Mutations in a minibinder against a Halieaceae Hpt domain-containing protein

The target was an Hpt domain-containing protein from a Halieaceae bacterium.

Target sequence: MPLVRAELLGRLKSMQTTPLPIDFAALTELMGGNHDGVCSLLEMFVSELLADLTASTIAIEANDRTTLQQIAHRLKGTSANLTALMLSATASELEQSCKEADDPQLLASHQKMIEQGTRLREAIAHWLDSASPTNESETDLSS

Starting binder sequence: MSEPERVALKLLEKRKEFFTPEEVEEIERRIKEGIKKGPRSPDEARELYFKLIIIVARESTERAQ

Computed backbone of the complex, before any changes:
Amino acid sequence: MPLVRAELLGRLKSMQTTPLPIDFAALTELMGGNHDGVCSLLEMFVSELLADLTASTIAIEANDRTTLQQIAHRLKGTSANLTALMLSATASELEQSCKEADDPQLLASHQKMIEQGTRLREAIAHWLDSASPTNESETDLSS
Amino acid sequence: MSEPERVALKLLEKRKEFFTPEEVEEIERRIKEGIKKGPRSPDEARELYFKLIIIVARESTERAQ
């Protein structure tokens, strides 16, 4: 029965692809179902995220642990609030590493945060593009 | 206290562990001022909360220097 196998494989695939860097459905529920508000919020957050990831790289290259810790603290709190728990966890690890770790561990912690921040930015960009699929098509037709 | 203010403050109460006490005080202050001047619905209050935490977190870390 190919349909039965496809259903089982679909369930396994869903479990394997569930680790998104942000839970858009949970964020939308926290926003009361206000989709346009979620889009506006995520546009603001992506701009801040890109700035913070860039600033963190500058800070670690300058061996500026104070600035790096401040950026990590900010990302930890804001990303957790927006349901981006993977970035929050790596930012928390980096914040701690700024206080306690040697340089190799600090660099490793920073690389993890950059990876999760990059994944998050890409996931948000894709979601924002998909959230307006009719906008791109309908804008061409309605203008 | 208005319903939009209650909605925003409830979000803060559930999520304040991610902020310093000074950040919590500032977010609360700005919620009350923002609700007074603008948001009249629960949706607007939720949006205000999430945007405020981003703004305050940046200002707080810059001030902690």

All structures and binding changes described here were computed predictions for each variant, not measurements.

The first design carried Lys51→Ala in the binder's third helix, where the lysine had hydrogen-bonded to target Ser40 and lain against Leu41 and Met44. For binding to the target, the mutation was predicted to be strongly detrimental. Alanine only grazed Met44, and a new hydrogen bond from binder Glu47 to target Asn34 did not compensate. The site probably needed lysine's long stem, its polar tip, or both.

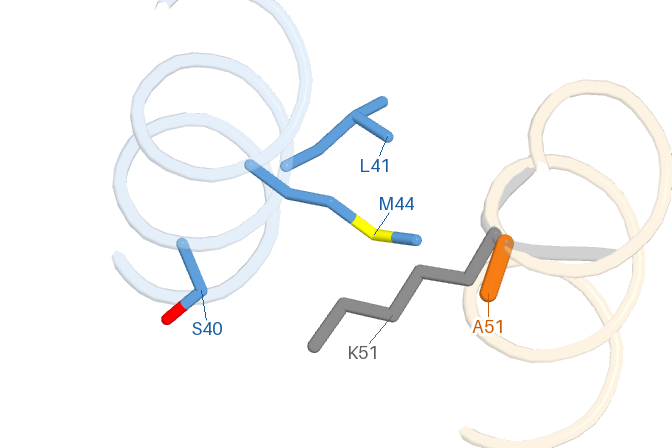
Lys51→Ala, with the old side chain in gray, the new one in orange, and target Ser40, Leu41 and Met44 in blue. These views use one predicted model apiece and draw its polar contacts as dashes; a bond that most other predictions lack is treated as absent in the text.

Arg15→Gln/Ile53→Phe altered two neighbors of target Asn81. Arg15, in the first helix, had hydrogen-bonded to that residue and to the backbone at Ala80 and Asn81, while Ile53, in the third, had touched Thr78 and Asn81. In this binder, the pair reduced predicted binding. Gln15 scarcely reached the target, Phe53 kept only Asn81, and binder Tyr49 lost its hydrogen bond there. The thinner polar network may explain the decline, though either mutation could have been responsible.

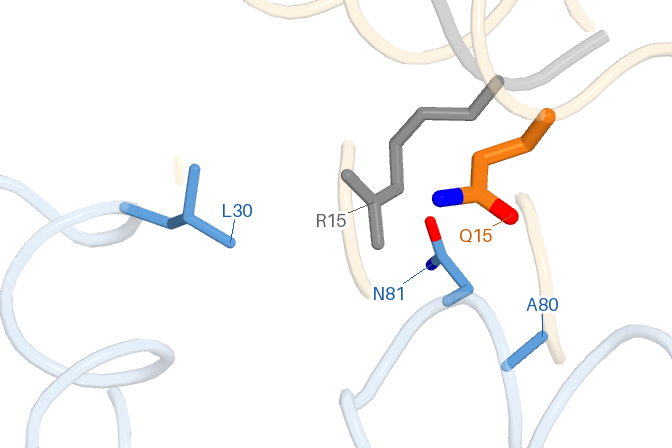
Arg15→Gln beside target Leu30, Ala80 and Asn81.

Next came Arg46→Gln/Glu47→Ala, at third-helix positions that had both rested on target Met31, with Arg46 also meeting Gly32. This design was expected to bind far more weakly than the starting binder. It could not be placed reliably on the target, so the loss had no clear structural explanation.

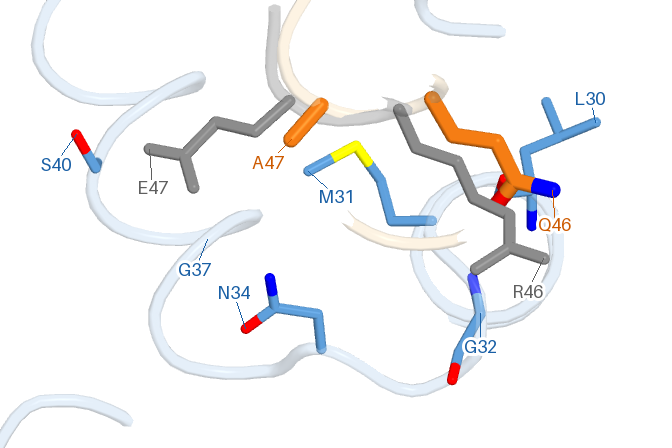
Arg46→Gln/Glu47→Ala near target Met31, Gly32 and Asn34.

Phe19→Lys/Gln65→Asn changed two loop residues, the first in contact with target Asn81 and the second hydrogen-bonded to target Gln70. The computed effect on binding was severely detrimental. Again the binder's placement was uncertain, and the cost of exchanging a ring for a charge could not be separated from that of shortening an amide side chain.

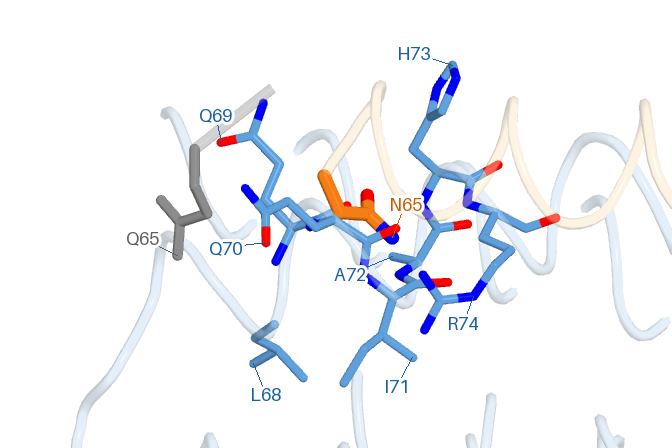
Gln65→Asn, overlaid on the earlier design's pose, with target residues Leu68 through Arg74.

In Lys51→Ile/Arg58→Gln, the lysine bonded to target Ser40 was replaced along with a third-helix arginine that had formed salt bridges to target Glu48 and Asp52. Together the mutations sharply reduced modelled binding. Ile51 touched only Met44, while Gln58 hydrogen-bonded to Glu48 and lay against Arg74. As with alanine at position 51, the Ser40 and Leu41 contacts disappeared, suggesting a shared cause, although Gln58 may have contributed.

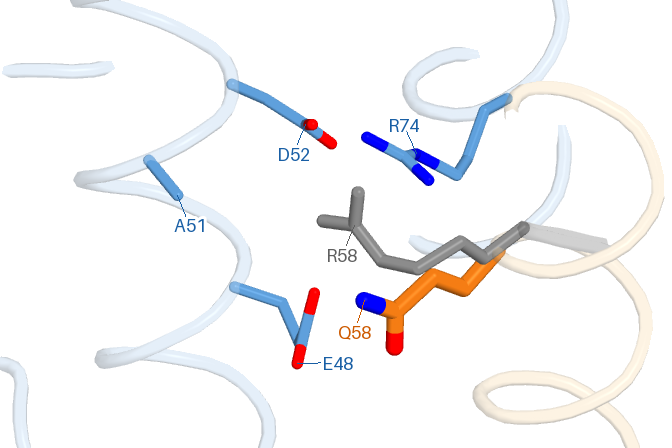
Arg58→Gln among target Glu48, Ala51, Asp52 and Arg74.

Glu25→Lys/Asp43→Asn was also evaluated on the starting binder. Glu25, in the second helix, had no lasting target contact, and Asp43, in the third, had touched target Asn34. This design was predicted to bind more strongly and became the best design so far. Asn43 retained Asn34 and hydrogen-bonded to the backbone of target Gly32, although binder Arg15 lost a hydrogen bond to Asn81. An amide can donate to a backbone carbonyl where a carboxylate cannot, a plausible advantage, but the charge reversal at position 25 may also have mattered.

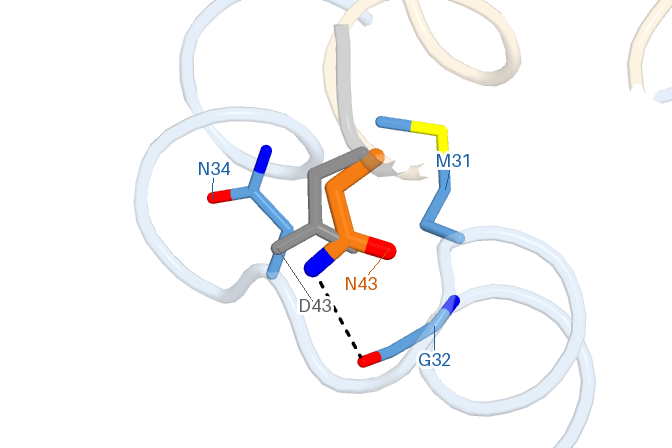
Asp43→Asn beside target Met31, Gly32 and Asn34.

On that background, Ile53→Val shortened the side chain that had met target Thr78 and Asn81. The mutation was predicted to be beneficial for binding and was kept. Valine touched only Asn81, but binder Arg15 gained hydrogen bonds to that residue's side chain and backbone, and binder Tyr49 settled against it. The smaller residue seemingly let its neighbors close around Asn81.

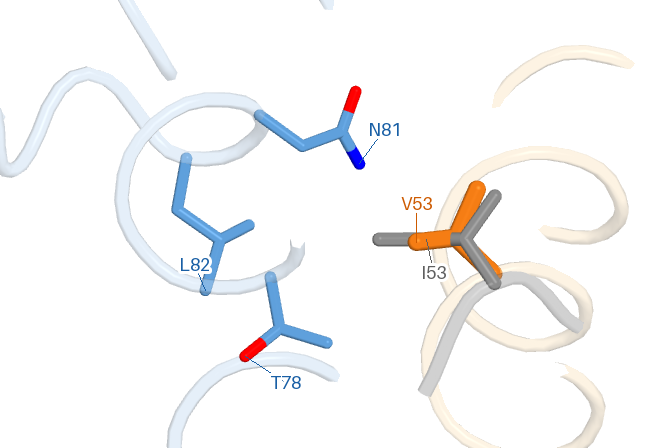
Ile53→Val with target Thr78, Asn81 and Leu82.

Ile54→Gly/Ala57→Tyr redistributed bulk along the third helix. Ile54 had nestled against target Met44, Phe45 and Glu48, and Ala57 against Arg74. In this binder, the pair greatly reduced computed binding. Tyr57 spread across target His73, Arg74, Gly77 and Thr78, whereas Gly54 merely brushed Thr78. Lost hydrophobic packing and glycine's poor helix propensity were likely costs, though crowding by tyrosine could not be excluded.

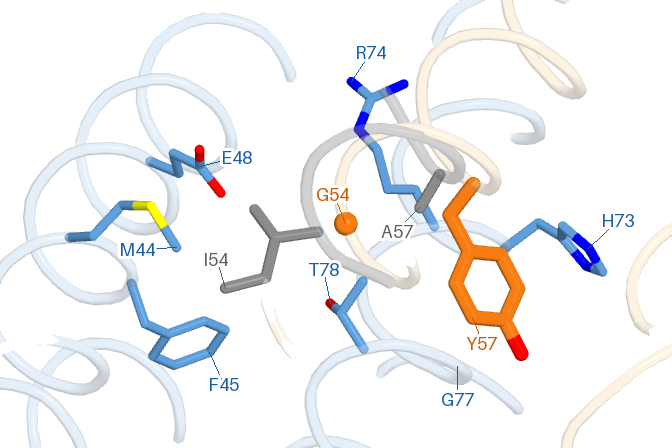
Ile54→Gly/Ala57→Tyr with target Met44, Phe45, Glu48, His73, Arg74, Gly77 and Thr78.

The next design tested Arg40→Phe at a loop position that had made no stable contact with the target. It was expected to bind more weakly than the best design so far. Phenylalanine made no stable contact either. Binder Val53 gained contact with target Thr78 and binder Arg58 stopped packing against target Glu48, but these shifts did not clearly explain the result.

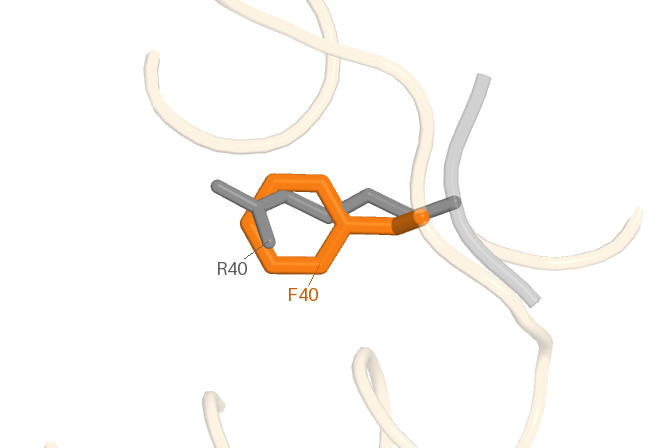
Arg40→Phe, with no target residue near enough to show.

Glu47→Lys/Ile54→Met/Ile55→Ala/Arg58→Leu recast much of the third helix. Glu47 had touched target Met31, both isoleucines had lain on Met44, and Arg58 had paired with Glu48 and Asp52. For binding, the combination was predicted to be highly detrimental. Met54 preserved isoleucine's contacts, but Lys47 barely reached the target, Ala55 lost Met44, and Leu58 formed no salt bridges. Binder Lys51 also let go of Ser40, so several losses may have added up.

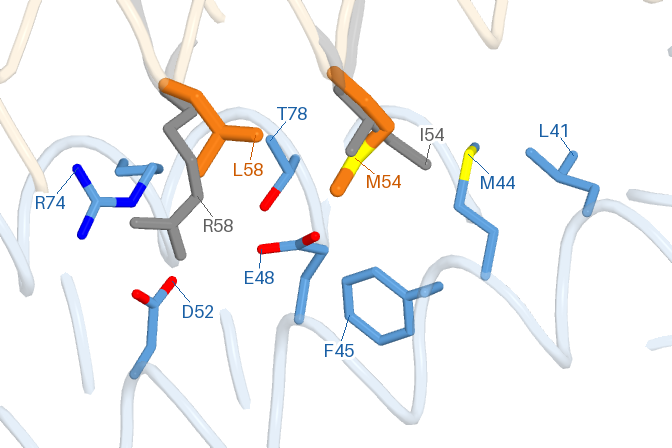
Ile54→Met/Arg58→Leu near target Met44, Phe45, Glu48, Asp52 and Arg74.

Lys36→Glu/Leu52→Ala replaced residues in the second and third helices, neither steadily touching the target. The pair lowered predicted binding. The new residues also stayed off the interface, while binder Tyr49 and Phe50 lost their packing against target Asn81. Removing leucine might have loosened the binder's internal support, but neither mutation was tested alone.

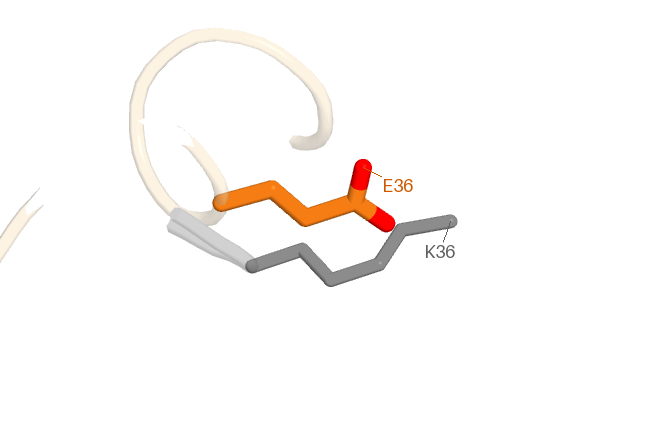
Lys36→Glu, with no target residue close enough to draw.

Lys14→Gln removed a charge from a first-helix position with no persistent target contact. This binder was modelled as binding about as strongly as the best design so far, which stayed unchanged. Glutamine likewise found no partner on the target, consistent with a tolerant site.

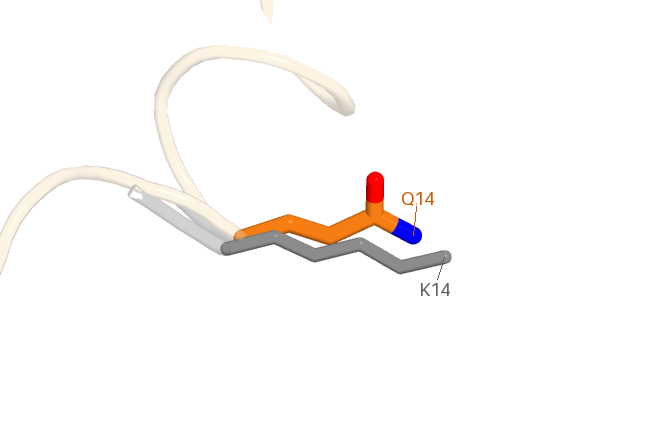
Lys14→Gln, with no target residue in range.

Lys10→Glu/Lys14→Gln/Gly34→Val/Arg40→Phe combined mutations in the first two helices and a loop, all at positions lacking steady target contacts. The set was predicted to be beneficial for binding, and all four were carried forward. None of the new residues engaged the target, and binder Val53 lost its contact with Asn81, so the contacts did not explain the gain. Altered charge or internal packing might have. Arg40→Phe had been unfavorable alone, so its effect was either outweighed or dependent on the other mutations.

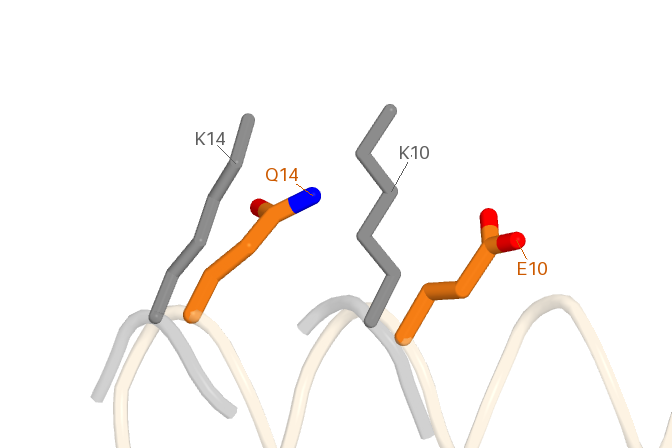
Lys10→Glu/Lys14→Gln, with no target residue near enough to appear.

Phe18→Val/Glu47→Ala/Ala57→Gln/Arg58→His followed. Phe18, in the first helix, had covered target Ala80 and Asn81, Glu47 had met Met31, and the other two had touched Arg74, with Arg58 also bridging to Glu48 and Asp52. In this binder, the mutations markedly reduced expected binding. Val18 shifted to Gly77 and Ala80, Ala47 hardly touched Met31, Gln57 added Thr78, and His58 hydrogen-bonded to Arg74 without the salt bridges. No single cause could be isolated, though weakened contact with Met31 was one candidate.

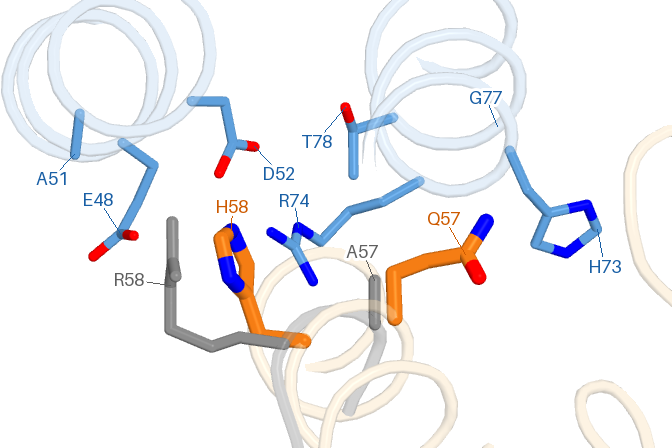
Ala57→Gln/Arg58→His beside target Glu48, Asp52, Arg74 and Thr78.

Arg15→Gln/Glu23→Asp/Asn43→Gln/Tyr49→His involved all three helices. Arg15 and Tyr49 had hydrogen-bonded to target Asn81 and Glu23 to target His73, while Asn43 had touched Asn34. This design was predicted to bind much more weakly than the best design so far. Gln15 kept the hydrogen bonds to Asn81 and Gln43 bonded to the Gly32 backbone, but His49 only skimmed Asn81 and the shorter Asp23 lost His73. Looser packing around Asn81 and the missing bonds from positions 23 and 49 were plausible contributors.

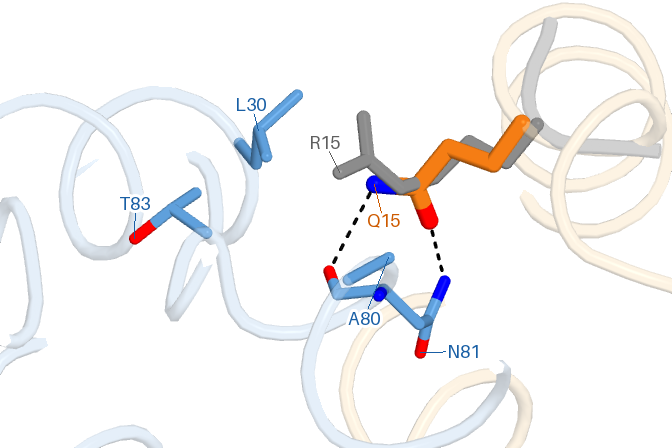
Arg15→Gln with target Leu30, Ala80, Asn81 and Thr83.

Arg58→Met replaced only the arginine that had paired with target Glu48 and Asp52 and lain beside Arg74. For binding, the mutation was computed to be roughly neutral, and it was not retained. Methionine rested on Glu48 without salt bridges. Relief from repulsion by Arg74 may have offset their loss, which suggested that broken salt bridges alone did not explain the earlier declines involving this position.

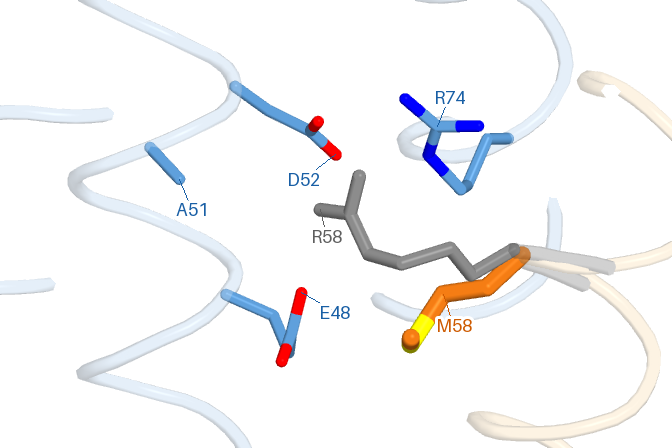
Arg58→Met among target Glu48, Ala51, Asp52 and Arg74.

The best design overall carried Lys10→Glu/Lys14→Gln/Glu25→Lys/Gly34→Val/Arg40→Phe/Asp43→Asn/Ile53→Val. It was predicted to bind far more strongly than the starting binder, with a confidently modelled interface.

Final binder sequence: MSEPERVALELLEQRKEFFTPEEVKEIERRIKEVIKKGPFSPNEARELYFKLVIIVARESTERAQ

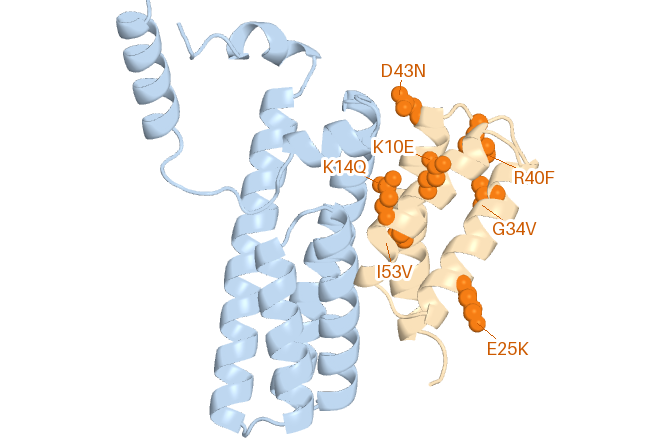
The final complex, with the target in pale blue, the binder in pale orange, and side chains that differ from the start as orange spheres.

Against this target, the predictions favored a helix with a hydrophobic center and polar edges. Binder Phe50, never mutated, lay against target Leu27, Leu30, Met31, Leu41 and Leu82, while binder Ile54 and Ile55 covered Met44. Position 51 was best served by lysine, long enough to cross Leu41 and Met44 and bond to Ser40. Around target Asn81, the favored arrangement had hydrogen-bonding side chains at Arg15 and Tyr49, aromatic rings at Phe18 and Phe19, and a compact valine at position 53. Less certain preferences, drawn from combined mutations, were a neutral amide at position 43, long side chains at 46 and 47 over target Met31, and a glutamate at 23 reaching target His73. Position 58 accepted either arginine or methionine.

The predictions disfavored truncating Lys51, as well as combinations that stripped the side chains at positions 54 or 55, replaced Glu47, or loosened the enclosure of target Asn81. Mutations outside the interface shifted predicted binding in both directions, so they were best judged in the combinations in which they would be used.